The target is a thiolation domain from Actinomycetes.

Target sequence: MNLQDQKAPDRVAVLTEIWRKVLGKPDLDENSDLFENDGSSLHVLQITGMIHDALGVDVKLRHVFSYTSPRSLSDFLEGELGQGDTGANGTRK

Starting minibinder sequence: SDGEVIDALLDELTDIIRNPPRDKRRALRQLRSKVRVAKRMAEGHGDVKSVKLANGAIEIIESLL

Structure prediction before any mutation:
């Protein structure tokens, strides 16, 4: 069990490892596209579960379908985690 | 837009997965029907991104049935 806090560079590394494990391809990097590397929609679902387990973040299916590389998803998550928008009572858009 | 319709259907899918209704299989079959209609509309509009999202949703739904 890993209790350490995650920073943005660590997030990209965690997501890259998730991509590697899910796709069974140890040589993927932070720019590797899920679907260009034999990913399927079931892998998208699996990735959301592994992100929750590793980072404690609930990522929607549409976001993994939209941000299909570790870096692109990490950049999206940084915007979500760092923005002080209407999160207290707001509707997400 | 086709993208917004399909995004809403993906939200419905997430809700079914996280908070399964009493008749989960019926809910998934009904959602699949909605996604198939949205996919056909996106195909008619040439919206390749929306078609790919719709296909992804169908694949997930069928894995859960």

Every structure and binding outcome described here comes from computational prediction, not from measurement.

Binder K52, on helix 3, has no lasting contact with the target. What does K52F do?

It is predicted to boost binding greatly, and this variant becomes the incumbent, the best design so far and the basis for further changes. F52 rests against target F35 and F65, so the gain probably comes from covering an aromatic patch that the charged lysine left unused. Binder I60 also picks up target L45.

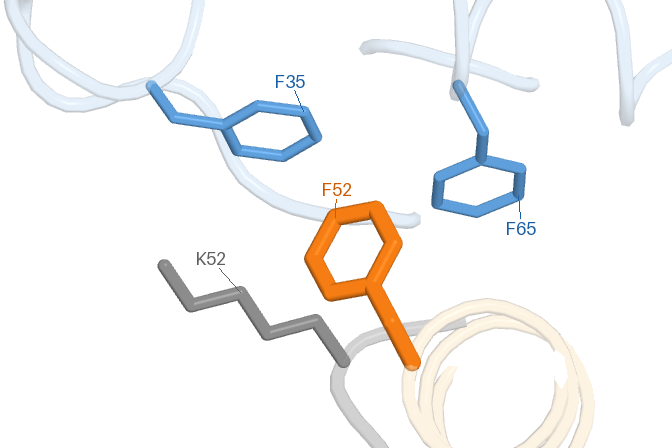
K52F beside target F35 and F65, with the old side chain gray, the new one orange and target residues blue. Dashes in these pictures mark polar contacts in a single prediction; the discussion ignores those that don't recur across predictions.

On helix 1, binder L10 lies against target L61 and R62. How does L10Q fare?

The change is predicted to diminish binding sharply, so leucine stays. Q10 still touches target L61 and forms a hydrogen bond to the R62 backbone. Binder L53 gains target R62, while binder L13 loses target L61. The new bond apparently fails to repay the cost of burying a polar amide.

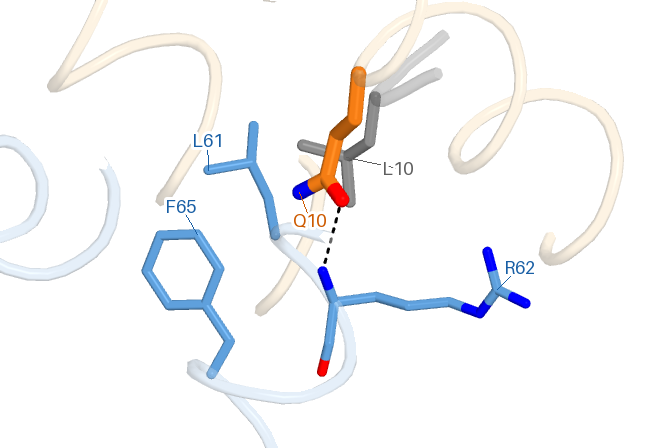
L10Q with target L61, R62 and F65.

Binder F52 meets target F35 and F65, binder G56 grazes target S41 and F65, and binder I60 sits among target S41, L45, L61 and F65. What follows from combining F52I, G56Y and I60Q?

Together they are predicted to diminish binding severely, and none is kept. The variant cannot be placed reliably on the target. Removing an aromatic ring, crowding a tight spot and making a hydrophobic contact polar could each contribute, but this trial cannot separate them.

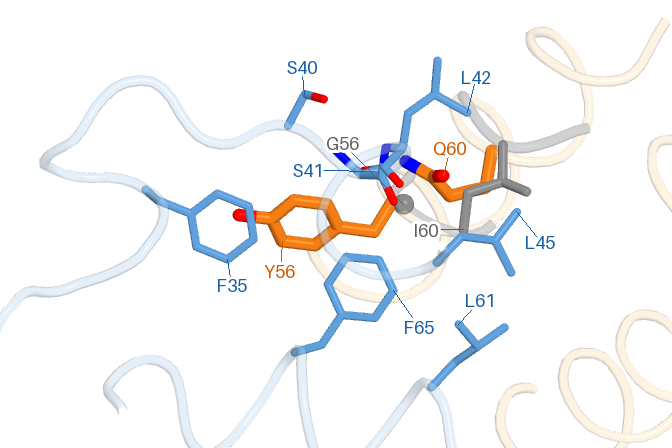
I60Q and G56Y, laid onto the earlier design's pose, with target F35, S40, S41, L42, L45, L61 and F65.

Binder L53 leans on target F65 from helix 3. What is the effect of shortening it with L53V?

Valine is predicted to boost binding and enters the incumbent. V53 keeps the same partner, so its own contact does not explain the gain. Helix 1 may settle differently: binder L10 trades target L61 for F65, binder D11 presses against target R62, and binder T14 hydrogen-bonds to the target L61 backbone. Meanwhile, binder D7 loses a salt bridge to target R62, and binder I17 leaves target L45.

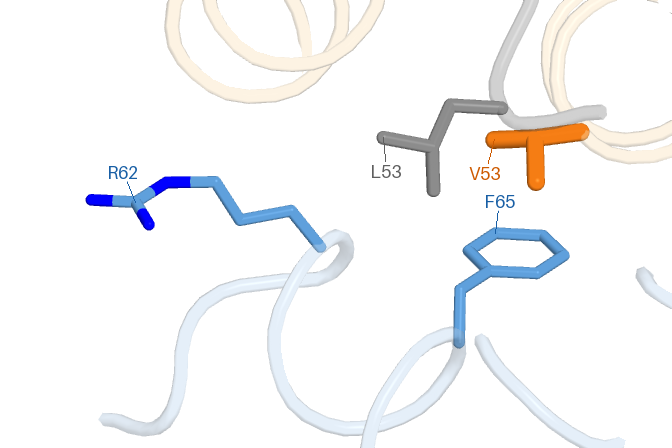
L53V near target R62 and F65.

Binder K49, also on helix 3, makes no consistent contact. Does K49W matter?

Predicted binding is essentially unchanged, and the incumbent keeps its lysine. W49 does reach target F35, but binder F52 already touches that ring, so there may be little left to gain.

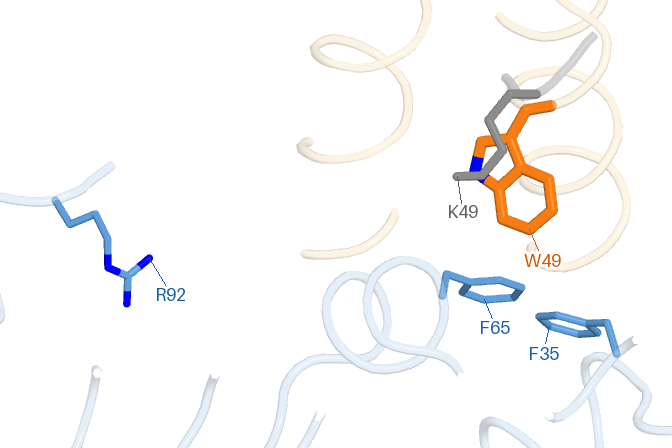
K49W with target F35, F65 and R92.

Binder G56 only brushes target S41 and F65. What happens when G56A adds a methyl group?

This small addition is predicted to diminish binding greatly and is discarded. No dependable binding arrangement emerges. Alanine usually suits a helix better than glycine, so the likely problem is space: helix 3 seems to pass too close to the target here to admit a side chain. That would also fit the earlier trial containing G56Y.

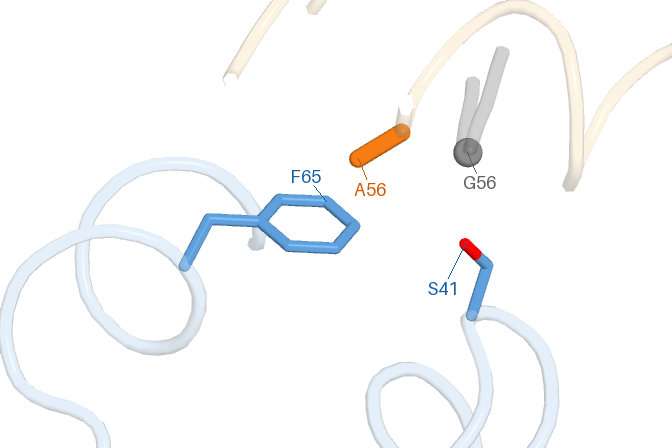
G56A next to target S41 and F65.

On helix 1, binder D7 touches target R62, and binder D11 forms salt bridges with target K60 and R62. How do D7E and D11Q perform alongside K49E, at a position with no regular partner?

The set is predicted to diminish binding heavily, so the incumbent stands. The binder's placement becomes uncertain. Losing the negative charge that faces the basic target residues is a plausible cause, though the other changes may share the blame.

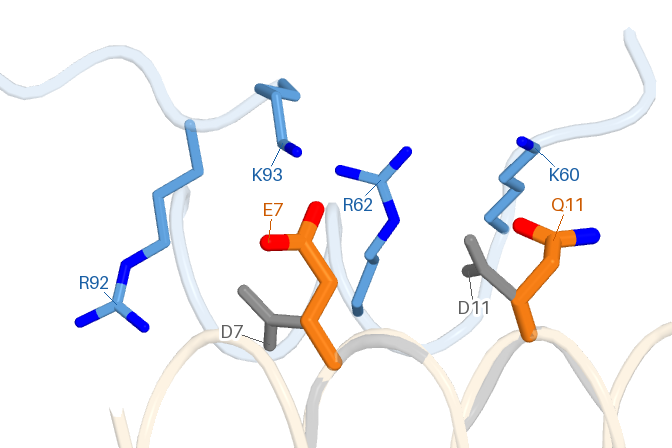
D7E and D11Q, superimposed on the earlier design's pose, with target K60, R62, R92 and K93.

Binder L10 now contacts target R62 and F65, binder F52 contacts target F35, and binder K49 remains free. What comes of L10D, K49R and F52M?

They are predicted to diminish binding by a wide margin and are all dropped. With no trustworthy model of the complex, the reason is tentative. A charge at hydrophobic position 10 would fit the result for L10Q, but losing the F52 ring could also hurt.

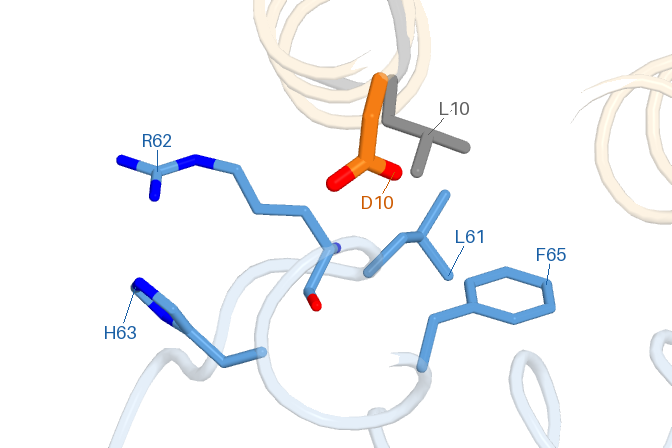
L10D, laid onto the earlier design's pose, with target L61, R62, H63 and F65.

What if binder L10, still against target R62 and F65, takes another hydrophobic side chain through L10M?

Methionine is predicted to diminish binding, though the setback is smaller than with glutamine, and L10 remains. M10 keeps the leucine's partners and adds target L61, so the contacts alone do not account for the loss. Perhaps branched leucine fits more snugly, with less flexibility to give up on binding.

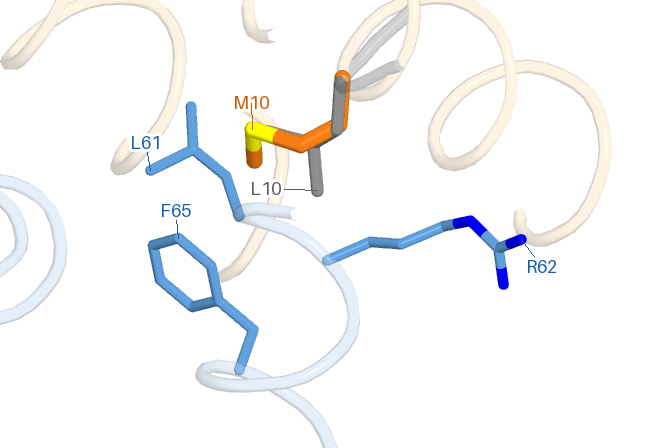
L10M among target L61, R62 and F65.

Binder R18, on helix 1, lies against target D58 and hydrogen-bonds to the backbone of target D58 and V59. How does R18Y do when joined by D7S and L10M, both at positions touching target R62?

This trial is also predicted to diminish binding, and nothing carries forward. Y18 stays against target D58 and bonds to the V59 backbone, S7 only skims target R62, and M10 meets target L61, R62 and F65. Since L10M alone gives a similar result, the effects of the other changes remain unclear.

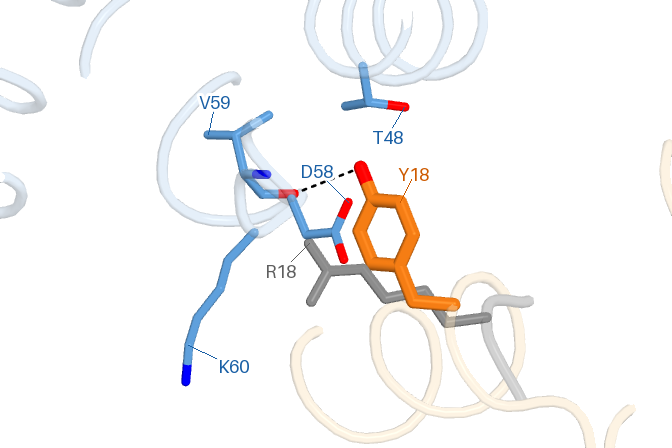
R18Y with target T48, D58, V59 and K60.

Binder R18 still engages target D58 and V59, binder V53 touches target F65, and binder K34, on helix 2, has no stable partner. What results from R18F, K34R and V53L?

The combination is predicted to boost binding, and all three changes pass into the incumbent, returning position 53 to leucine. F18 occupies a different patch, the helical target residues T48, G49 and H52, and binder I17 regains target L45. R34 stays unengaged, while L53 touches target F65. The new ring, which could lie close to the helix over glycine, is a plausible contributor, but no change is tested alone here.

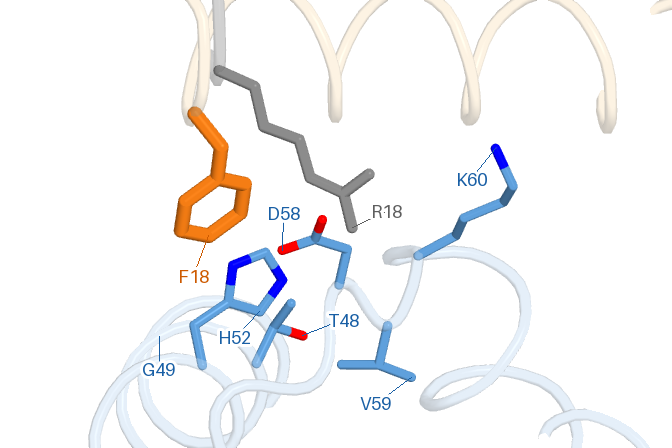
R18F with target T48, G49, H52, D58, V59 and K60.

With binder F18 lying on target T48, G49 and H52, what does F18L do?

Leucine is predicted to diminish binding steeply, so F18 is retained. L18 finds no lasting contact. Other contacts shift too: binder T14 leaves target K60, for example, while binder F52 regains target F65. Hydrophobicity alone seems insufficient at position 18, where the reach and flat face of the ring probably matter.

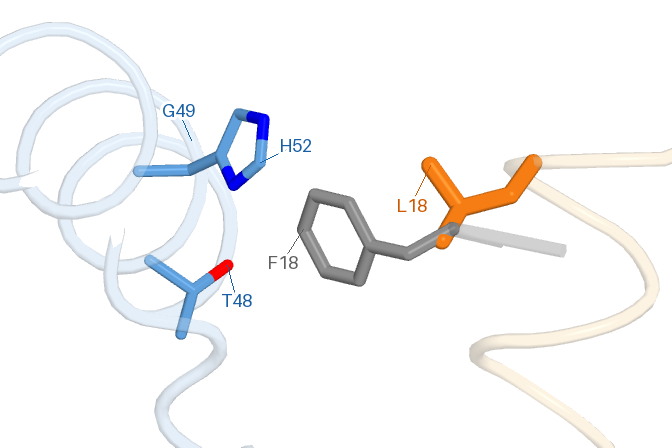
F18L beside target T48, G49 and H52.

Binder I60 nestles among target S41, L45, L61 and F65. How does the isomeric change I60L turn out?

It is predicted to diminish binding greatly, and isoleucine stays. L60 gains target L42 but loses F65. The backbone of binder G56 now bonds to target S41, while binder T14 loses its hold on target K60 and L61. Moving the side chain's branch point appears to reseat the binder, with effects that reach helix 1.

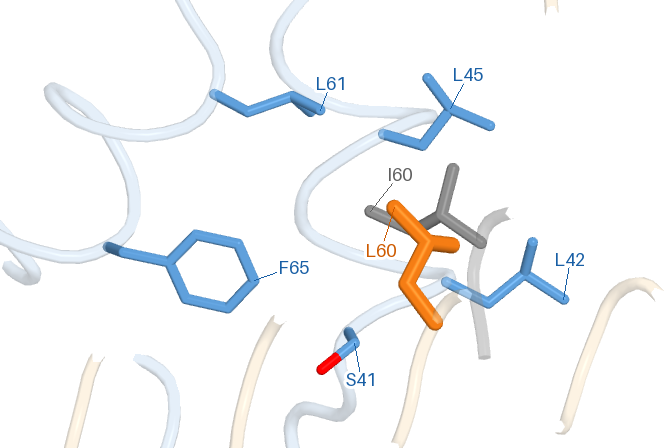
I60L amid target S41, L42, L45, L61 and F65.

Binder D7 touches target R62, binder D11 engages target K60 and R62, and binder L13 rests on target L61. What do D7N, D11V and L13D do together?

They are predicted to diminish binding drastically and are set aside. The binder has no convincing position on the target. The changes remove acids near basic residues and put a charge beside a leucine, and either could be responsible.

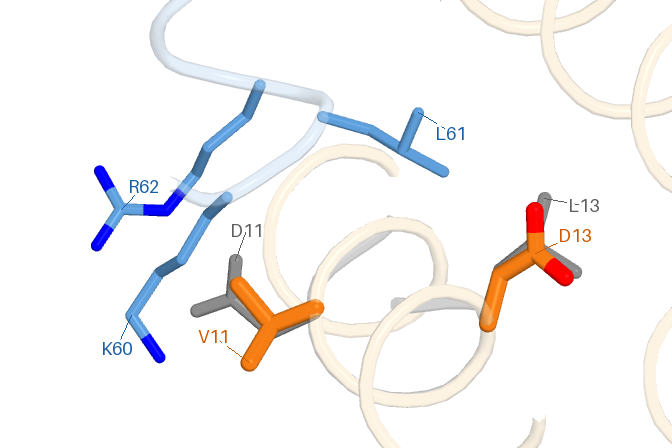
D11V and L13D, overlaid on the earlier design's pose, with target K60, L61 and R62.

Binder D11 lies against target K60 and R62, forming a salt bridge with the latter. What about D11L on its own?

This single change is predicted to diminish binding severely, so aspartate remains. Again the complex cannot be modelled reliably. The charge pairing is probably important, which would help explain the earlier trials containing D11Q and D11V.

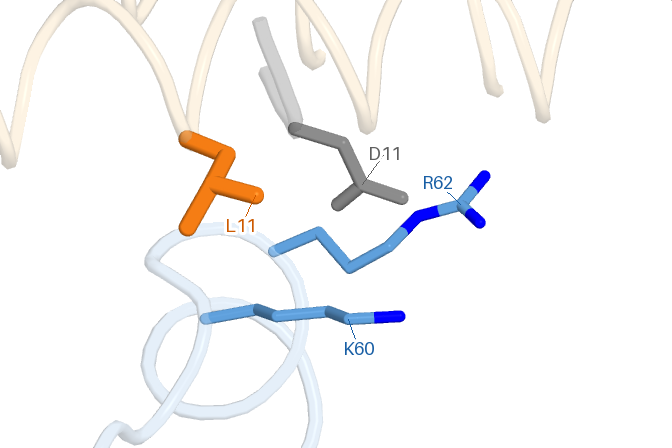
D11L near target K60 and R62.

Binder L10 meets target R62 and F65, binder I17 meets target L45, and binder L53 meets target F65. Where do L10Y, I17E and L53P lead?

Combined, they are predicted to diminish binding sharply, leaving the incumbent in place. No clear binding geometry is found. Tyrosine may be too bulky, glutamate brings charge to a hydrophobic contact, and proline tends to break helices, but their shares cannot be told apart.

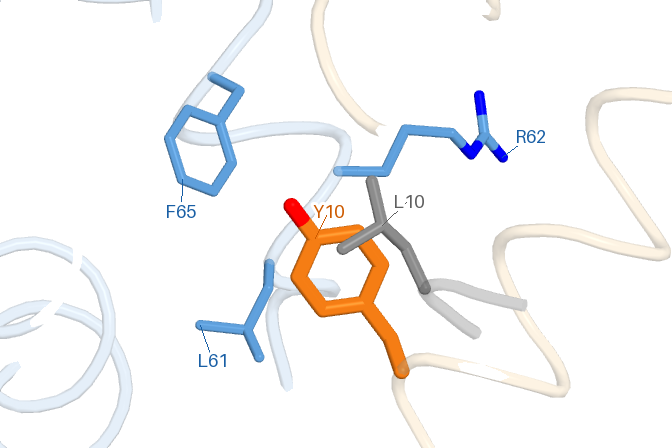
L10Y with target L61, R62 and F65.

Binder L64, near the end of helix 3, makes only glancing contact with target L45. Does L64V make a difference?

Valine is predicted to diminish binding greatly and is not adopted. V64 has no persistent contact, while binder F18 gains target L45. These modest shifts do not explain so large a loss. Valine's weaker preference for helices or altered packing within the binder might play a part.

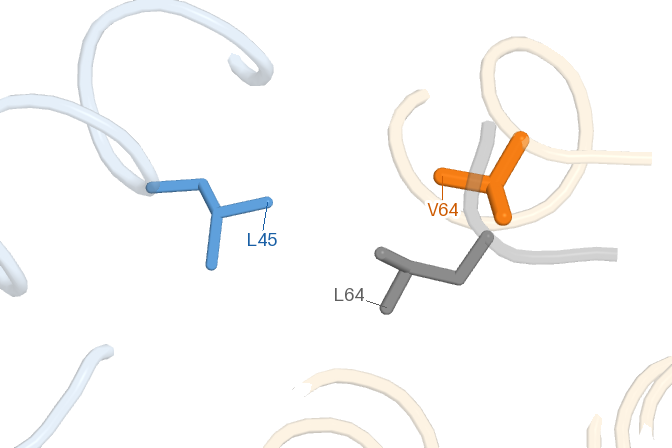
L64V beside target L45.

The best design overall carries R18F, K34R and K52F, which together are predicted to boost binding greatly over the starting minibinder, with a confidently modelled interface.

Final sequence: SDGEVIDALLDELTDIIFNPPRDKRRALRQLRSRVRVAKRMAEGHGDVKSVFLANGAIEIIESLL

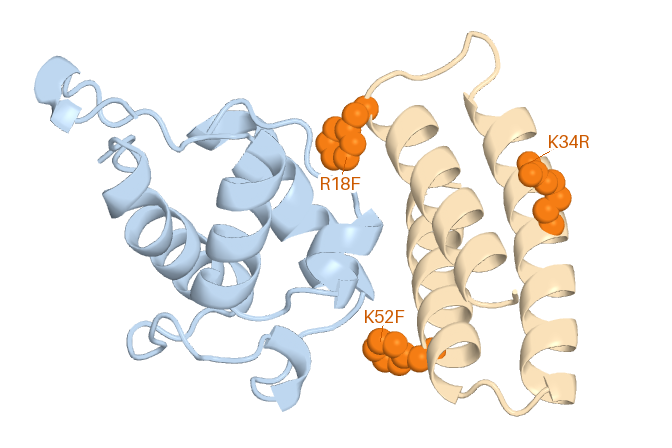
The whole final complex, with the target pale blue, the binder pale orange and side chains that differ from the start as orange spheres.

The predictions favor a binder that covers target L45, L61 and F65 with closely fitted hydrophobic side chains: L10, L13 and I17 from helix 1, and I60 plus leucine or valine at 53 from helix 3. They favor phenylalanine at binder position 18, against target T48, G49 and H52, and at 52, against target F35. Polar support comes from binder D11, paired with target R62 beside K60, and from binder T14, bonded to the target L61 backbone. Binder position 56 is best left as glycine.

The same predictions argue against polar residues at binder position 10, loss of the acid at 11 and added bulk at 56. Shape appears to count as much as hydrophobicity, since L10M, F18L, I60L and L64V all preserve nonpolar character yet are predicted to diminish binding.